The starting design is a 113-residue nanobody that sits against a helical face of an HPt domain-containing protein from Gammaproteobacteria. Nothing here has been measured: the structures and outcomes all come from a structure prediction model. Numbering runs sequentially along each chain and follows no antibody scheme.

Target: MRTFDLTAALGDRANQPEISRLLVAQLMTSNNEDTRKLRRAQEREQTQELNELAHRLAGMASLIHAHAVERACHQLEIACGESSVRKLADAVDDLVTALGELQCELHDWMTMTAPQGTAKS

Starting nanobody: QVQLVESGGGLVQPGRSLRLSCAASGYTFPSKERAWYRQAPGKQRELVASIYFFDNTDYADSVKGRFTISRDNGKNTVYLQMNSLKPEDTAVYYCNVWRNRYWGQGTQVTVSS

Here is the predicted structure of the unmutated complex.
Amino acid sequence: MRTFDLTAALGDRANQPEISRLLVAQLMTSNNEDTRKLRRAQEREQTQELNELAHRLAGMASLIHAHAVERACHQLEIACGESSVRKLADAVDDLVTALGELQCELHDWMTMTAPQGTAKS
Amino acid sequence: QVQLVESGGGLVQPGRSLRLSCAASGYTFPSKERAWYRQAPGKQRELVASIYFFDNTDYADSVKGRFTISRDNGKNTVYLQMNSLKPEDTAVYYCNVWRNRYWGQGTQVTVSS
Repeated sequence: MRTFDLTAALGDRANQPEISRLLVAQLMTSNNEDTRKLRRAQEREQTQELNELAHRLAGMASLIHAHAVERACHQLEIACGESSVRKLADAVDDLVTALGELQCELHDWMTMTAPQGTAKS
Repeated sequence: QVQLVESGGGLVQPGRSLRLSCAASGYTFPSKERAWYRQAPGKQRELVASIYFFDNTDYADSVKGRFTISRDNGKNTVYLQMNSLKPEDTAVYYCNVWRNRYWGQGTQVTVSS
């Protein structure tokens, strides 16, 4: 069972491979960029940026029912409101881990649904 | 138990290249960050390069364009190709599988005339 649900985001259009593959490609690109942004914000001690990233990522995760990412986002928002550098770092680590697991599943989905095409040189 | 072994360090002249390797044993972490850090004498350890799943990479400004991080998941190994080395790159280089959790013992890189 996958940790995301394209039908939740696309409804009946999830049955259209071109649309589903476009969404997954956009998610993979965006999630890669957000992983880099999270680590940069953590390194620069930019707690407000971490909170804003967590909020936006929670919205994406909710749309596709990526519950592990959504939970990690909420925990990061909570940690941003606290004074503990250690708790904040742990929350960022957990979110990056959850994003990495989602990226693996999105990649596997793209591989499994790839068109059987002619090889290109 | 995860173990990390760095190799490939040495003494080189400015402008030369080195390739560092970090072999991991015990467990494969395809979705985990792998990274290179360095620490010069008397300085704090600093992030040099990170690689996430599917070649998602990031670099410190001081090495961007000169260093390239890569990995071979089949060999459970991460690499750092260091081109156009400068004296300020002199440091002990450490690999990391998960930020602040798994570290190697380090390999010395010395760039000197």

CDR2 supplies most of the contact. Its Tyr52 lies against target Thr35, Arg36 and Arg39, Phe53 against Cys104, and Phe54 against Met28, Gln103 and His107. Binder Asn56 hydrogen bonds to target Asn32 and Arg36, while Asp58 pairs with target Arg40. In CDR1, Lys32 hydrogen bonds to target Thr97 and Glu33 forms a salt bridge with target Arg39. In CDR3, Arg99 pairs with target Glu43 but also sits near the like charge of Arg39.

## Variant 1: S31G, F53P, F54L

With S31G, F53P and F54L, the predicted interface is much better than the starting one. Binder position 31 loses a marginal contact with target Cys104, position 53 moves from Cys104 to Gly100, and Leu54 keeps Gln103 and His107 while releasing Met28. Elsewhere, Lys32 gains a salt bridge with target Glu101, Tyr52 reaches target Val96, and Arg99 meets target Asp93. Smaller side chains may let the loops settle closer, though no single mutation can be credited. This becomes the running best.

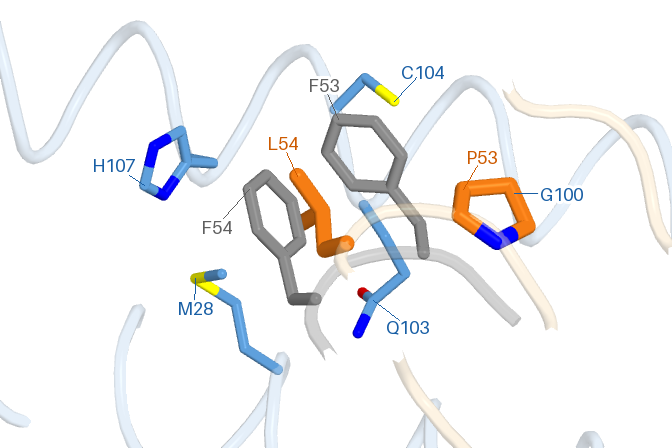
F53P and F54L near target Met28, Gly100, Gln103, Cys104 and His107, with old side chains gray, new ones orange and target residues blue. These views use one predicted model apiece and draw its polar contacts as dashes; the discussion ignores those that don't recur across predictions.

## Variant 2: Y52W, N56D

The modelled outcome of Y52W plus N56D is a large loss of engagement. In the running best, Tyr52 covers target Thr35, Arg39 and Val96, and Asn56 hydrogen bonds to target Arg36 and the Asn32 backbone. The variant cannot be placed reliably, so the effects of added bulk and added charge remain tangled.

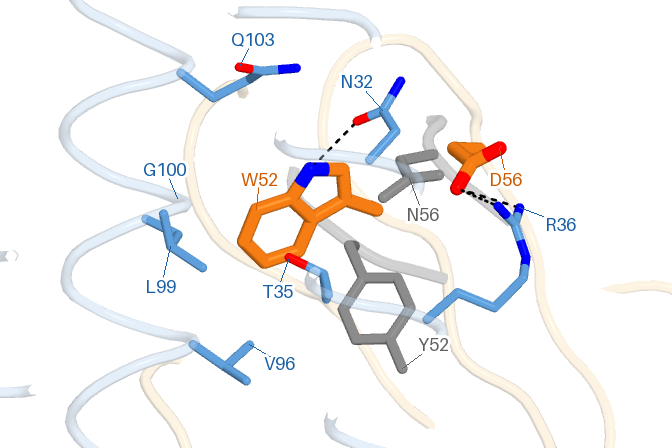
Y52W and N56D near target Asn32, Thr35, Arg36 and Val96.

## Variant 3: P53F

Should P53F be made, recognition is predicted to deteriorate sharply. Pro53 rests on target Gly100, and restoring phenylalanine leaves no dependable docking arrangement. Glycine exposes the helix backbone, which probably suits a compact ring; proline may also hold CDR2 in shape.

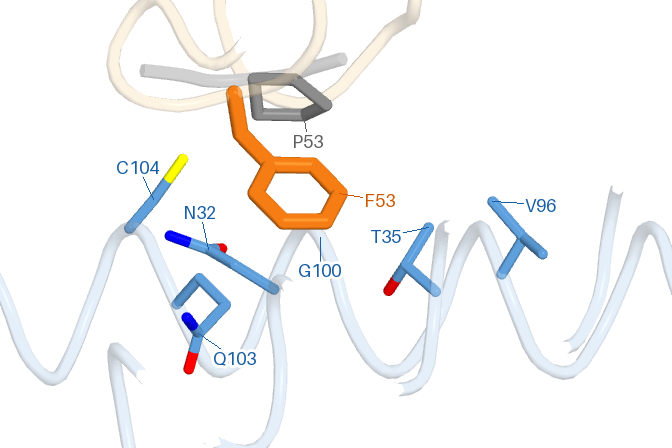
P53F near target Val96, Gly100, Gln103 and Cys104.

## Variant 4: Y52D

With Y52D, predicted binding weakens greatly, and the model cannot settle on a complex. An acid near target Arg39 sounds attractive, but aspartate is probably too short and polar to replace a ring that also covers Thr35 and Val96.

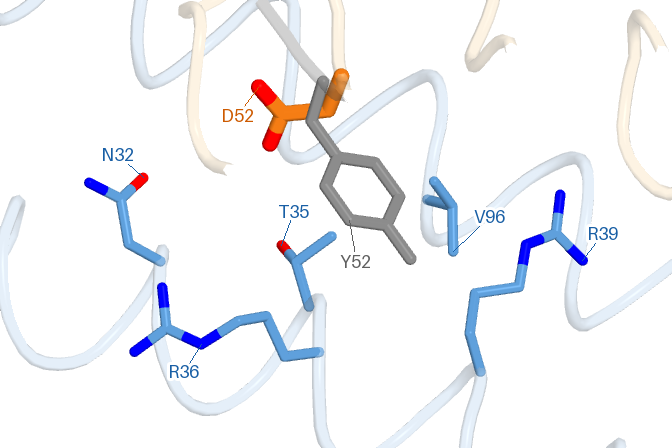
Y52D overlaid on the earlier pose, near target Thr35, Arg39 and Val96.

## Variant 5: N56D, R101K

Carrying N56D and R101K, the binder is expected to attach far less firmly, with no trustworthy placement. Aspartate lacks the side-chain donor that Asn56 can offer the backbone of target Asn32, while binder Arg101 only grazes target Asp90. That makes N56D the likelier cause, although it is never tested alone.

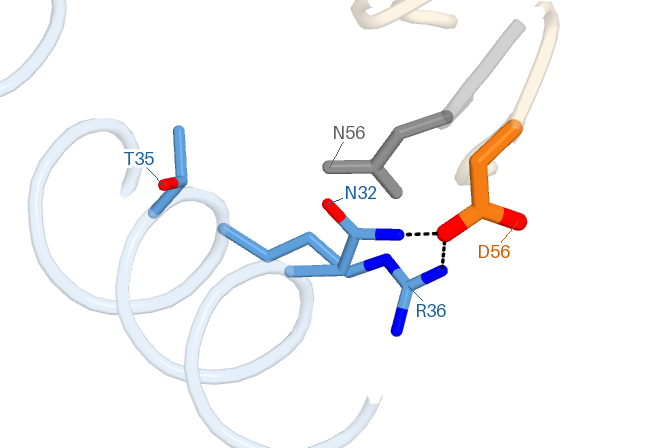
N56D beside target Asn32, Thr35 and Arg36.

## Variant 6: P30S

The interface with P30S is predicted to be much worse than that of the running best, and its geometry is uncertain. Binder Pro30 has no lasting contact with the target, so contacts don't explain this. Proline may help by stiffening CDR1.

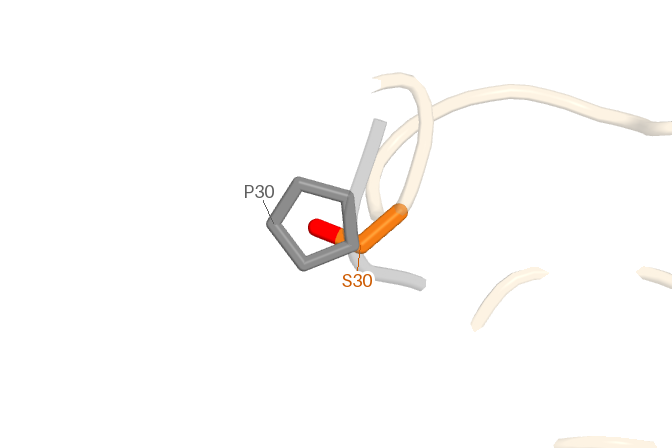
P30S overlaid on the earlier pose, with no target residue close enough to draw.

## Variant 7: N56Q, R101M

For N56Q with R101M, the computed result is a steep drop in engagement and no reliable complex. Glutamine keeps the amide of Asn56, but its extra carbon could misalign the hydrogen bonds to target Asn32 and Arg36. Methionine also removes a positive charge near target Asp90, so either mutation could matter.

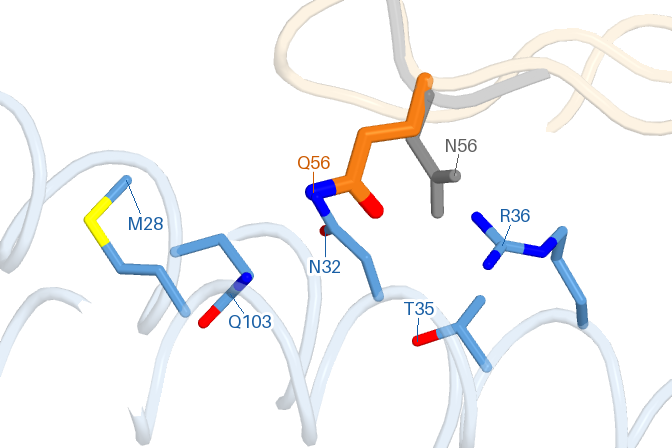
N56Q overlaid on the earlier pose, near target Asn32, Thr35 and Arg36.

## Variant 8: W98H

If W98H is made, recognition is expected to improve. Binder Trp98 lies against target Thr97 and hydrogen bonds to it, whereas His98 just brushes Asp93 and Thr97. Fewer contacts don't explain a gain, though the smaller ring may ease crowding around CDR3. The running best now includes His98.

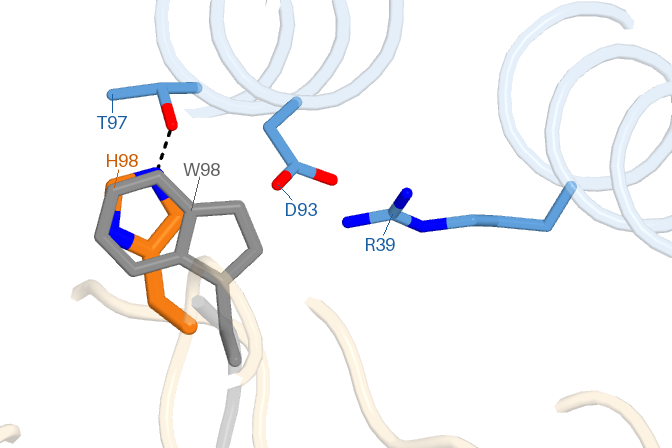
W98H near target Arg39, Asp93 and Thr97.

## Variant 9: T57Q, D58W, R99N

With T57Q, D58W and R99N, modelled binding falls steeply, and no convincing pose emerges. Thr57 only skims target Arg36, but the other mutations remove two charged partners: Asp58 for target Arg40, and Arg99, by now, for target Asp94. Losing both salt bridges is a plausible cause.

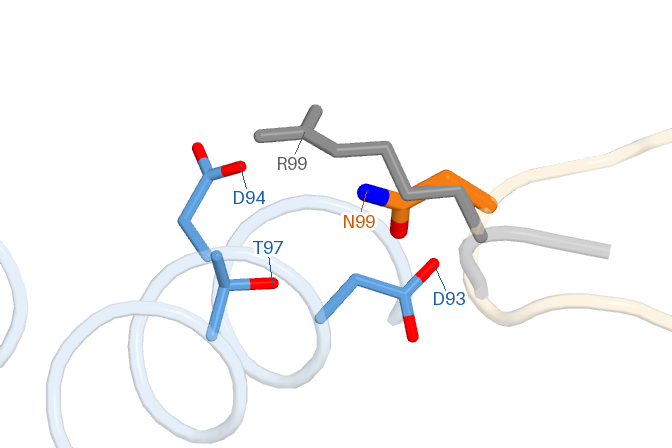
R99N overlaid on the earlier pose, near target Asp93, Asp94 and Thr97.

## Variant 10: Y52P, L54M, R99H

Carrying Y52P, L54M and R99H, the nanobody is predicted to hold on far less firmly, and where it sits is unclear. Proline removes the ring over target Thr35, Arg39 and Val96, and methionine brings more flexibility beside target Gln103 and His107. Histidine, short and mostly neutral, is an unlikely substitute for arginine at target Asp94. Their separate effects are unknown.

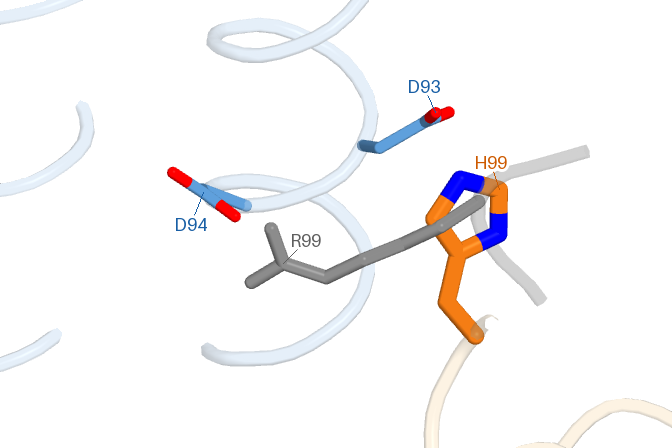
R99H beside target Asp93 and Asp94.

## Variant 11: D58G

D58G gives a predicted interface far worse than that of the running best. Asp58 lies along target Arg36 and pairs with Arg40, while glycine retains only a faint contact with Arg36. Binder Asp61 picks up the salt bridge to Arg40, but apparently cannot replace an acid that also supplies packing.

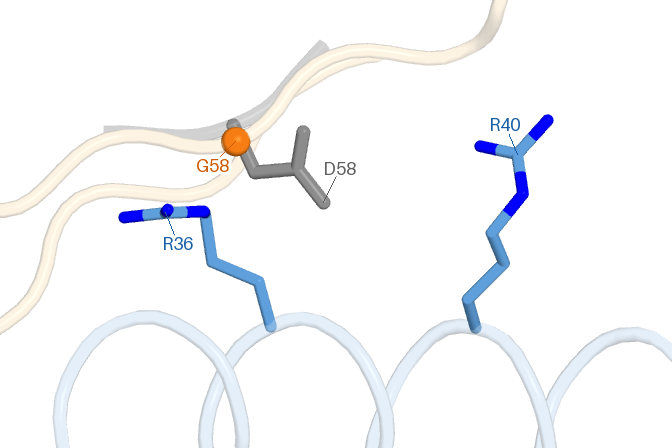
D58G beside target Arg36 and Arg40.

## Variant 12: R34M, Y52F, L54F

The expected outcome of R34M, Y52F and L54F together is a large loss. Binder position 34 makes no stable contact either way, Phe52 keeps target Thr35, Arg39 and Val96, and Phe54 adds target Cys104 to Gln103 and His107. The contacts don't account for the drop, and it can't be assigned to one mutation.

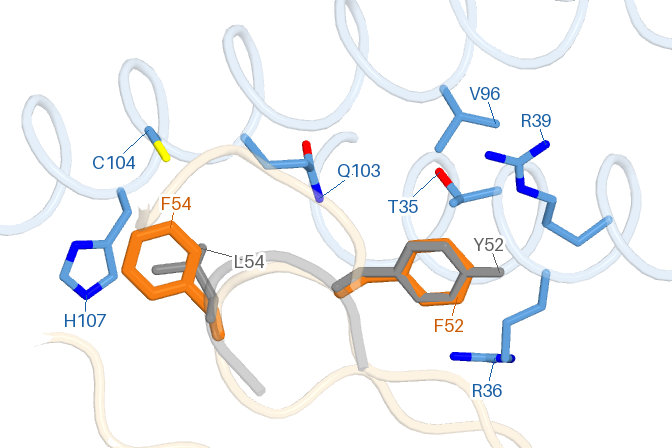
Y52F and L54F near target Thr35, Arg39, Val96, Gln103, Cys104 and His107.

## Variant 13: Y52W

Should Y52W be made alone, predicted recognition deteriorates badly. Tryptophan keeps target Thr35 and Val96, reaches Leu99 and Gly100, and hydrogen bonds to Asn32, but it leaves Arg39. Binder Asn56 also trades its bond to the Asn32 backbone for one to the side chain. The larger ring seems to disturb the fit despite touching more residues.

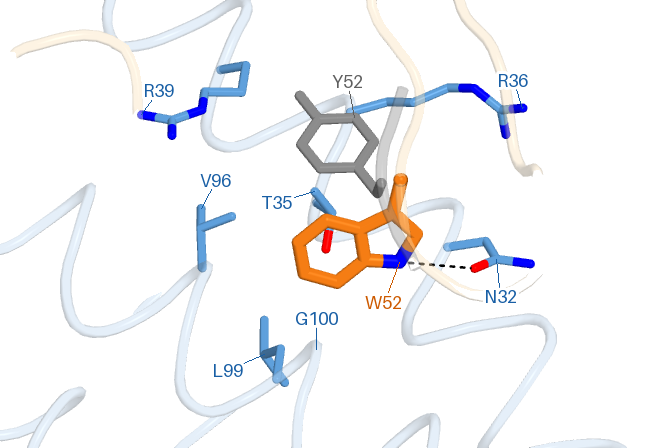
Y52W among target Asn32, Thr35, Arg39, Val96, Leu99 and Gly100.

## Variant 14: L54N

With L54N, binding is computed to weaken severely, leaving no credible pose. Leu54 lies against target Gln103 and His107. Asparagine is similar in size but polar, which suggests that this spot rewards nonpolar packing even though its target residues can hydrogen bond.

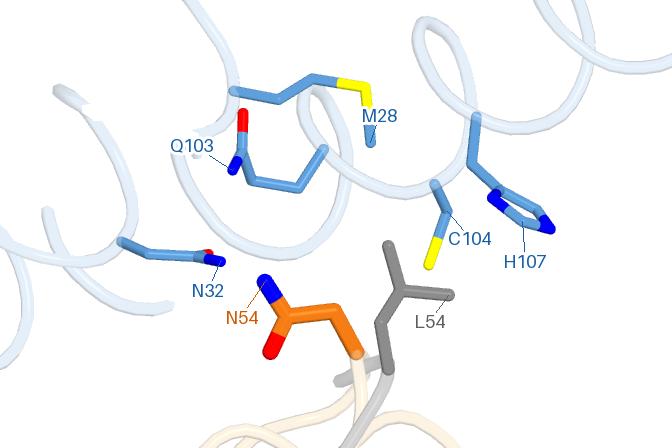
L54N overlaid on the earlier pose, near target Gln103, Cys104 and His107.

## Variant 15: R34A, N56L

Carrying R34A and N56L, the binder is predicted to attach more firmly. Position 34 still makes no lasting contact. Leu56 gives up asparagine's hydrogen bonds and nestles against target Asn32, Thr35 and Arg36. Meanwhile, Leu54 gains target Cys104, and the Thr57 backbone hydrogen bonds to target Arg36. Better packing may be responsible, but so may removing a positive charge from a binder facing several arginines. Both mutations join the running best.

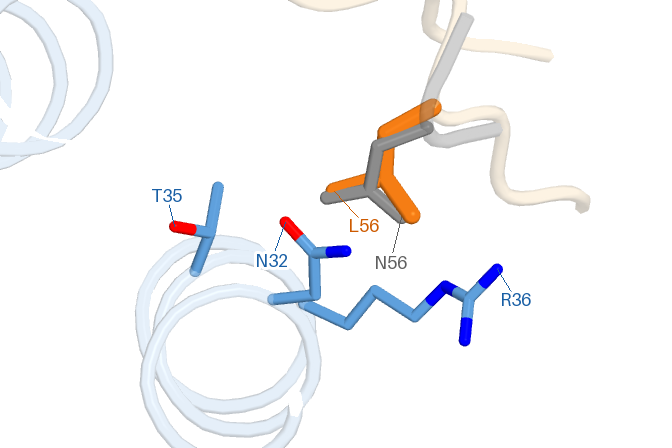
N56L against target Asn32, Thr35 and Arg36.

## Variant 16: D58Y

With D58Y, the modelled interface is much poorer than that of the running best. Tyrosine lies on target Arg39 and Arg40 and hydrogen bonds to Glu43, but loses the Arg40 salt bridge and Arg36 contact. Tyr52 switches from packing against target Arg39 to hydrogen bonding with it, Arg99 shifts from target Asp93 to Thr97, and Asp61 pairs with target Arg44. As with glycine, the new contacts seem not to compensate for the missing acid.

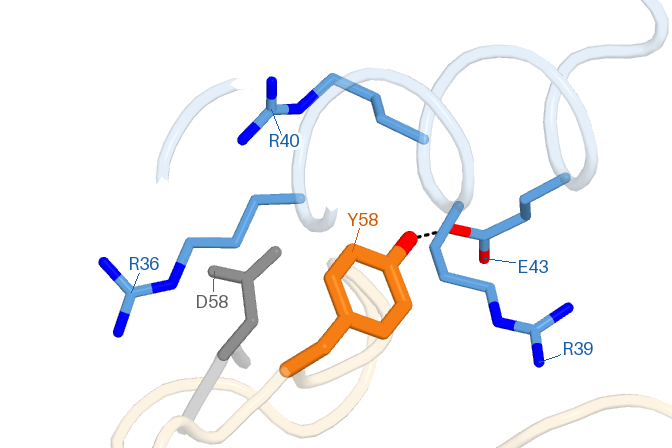
D58Y near target Arg36, Arg39, Arg40 and Glu43.

## Variant 17: E33S

The predicted effect of E33S on engagement is a heavy loss, with no dependable placement. Serine has neither the charge nor the reach to keep Glu33's salt bridge with target Arg39, so that pair probably anchors CDR1.

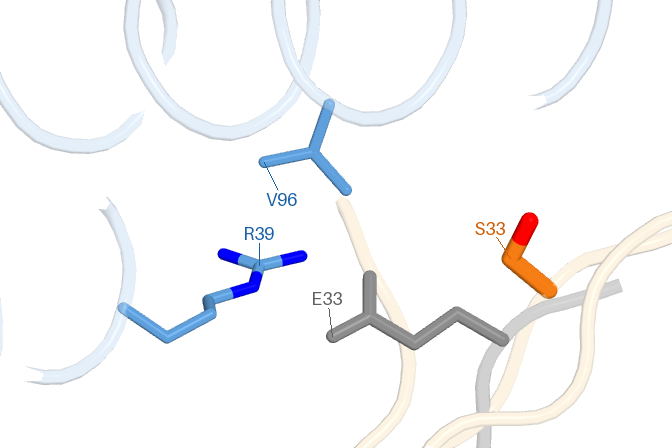
E33S overlooking target Arg39 and Val96.

## Variant 18: Y52F

If Y52F is made on its own, recognition is predicted to improve. Phenylalanine covers the same target residues as tyrosine: Thr35, Arg39 and Val96. The contacts show no difference, but dropping the hydroxyl may spare the cost of burying a polar group. The loss in variant 12 therefore probably reflects its other mutations or its different background. Phe52 is carried forward.

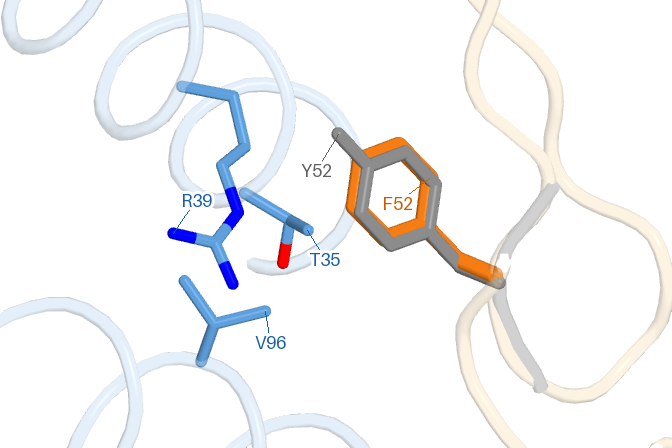
Y52F against target Thr35, Arg39 and Val96.

## Variant 19: P53K

With P53K, predicted binding weakens greatly. Lysine keeps target Gly100, adds Cys104 and forms a salt bridge with Glu101. However, binder Leu47 loses its backbone hydrogen bond to target Glu43, and Leu56 comes off target Thr35. As with phenylalanine, replacing the compact, rigid proline seems to unseat the loop.

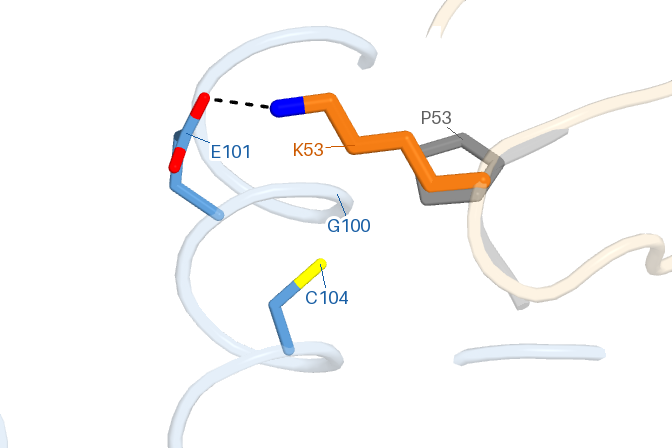
P53K near target Gly100, Glu101 and Cys104.

## What this target wants

The overall best is variant 18, which carries S31G, R34A, Y52F, F53P, F54L, N56L and W98H. Its interface is modelled with confidence and predicted to be far better than the starting one.

Final nanobody: QVQLVESGGGLVQPGRSLRLSCAASGYTFPGKEAAWYRQAPGKQRELVASIFPLDLTDYADSVKGRFTISRDNGKNTVYLQMNSLKPEDTAVYYCNVHRNRYWGQGTQVTVSS

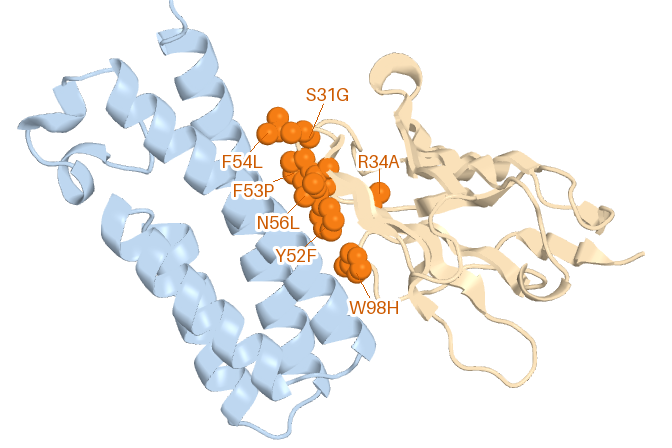
The final complex, with the target pale blue, the binder pale orange and side chains that differ from the start as orange spheres.

The predictions favor a snug, nonpolar CDR2: Phe52 over target Thr35, Arg39 and Val96, Pro53 on Gly100, Leu54 against Gln103, Cys104 and His107, and Leu56 against Asn32, Thr35 and Arg36. The case for Leu56 is less direct because it arrives with Ala34.

Around that core, they favor complementary charges. Binder Glu33 and Asp58 meet target Arg39 and Arg40, while binder Arg99 and Arg101 meet target Asp94 and Asp90. Only the two acids are tested by single mutations. The backbones of binder Leu47 and Thr57 add hydrogen bonds to target Glu43 and Arg36. Histidine is preferred to tryptophan at binder position 98, where it ends up against target Arg39, and Pro30 is worth keeping despite making no steady contact.

The predictions disfavor tryptophan or aspartate at binder position 52, large side chains at 53, polar asparagine at 54, and removal of either acid. They also argue against chasing extra contacts, since Trp52, Tyr58 and Lys53 each make new ones while displacing those already in place.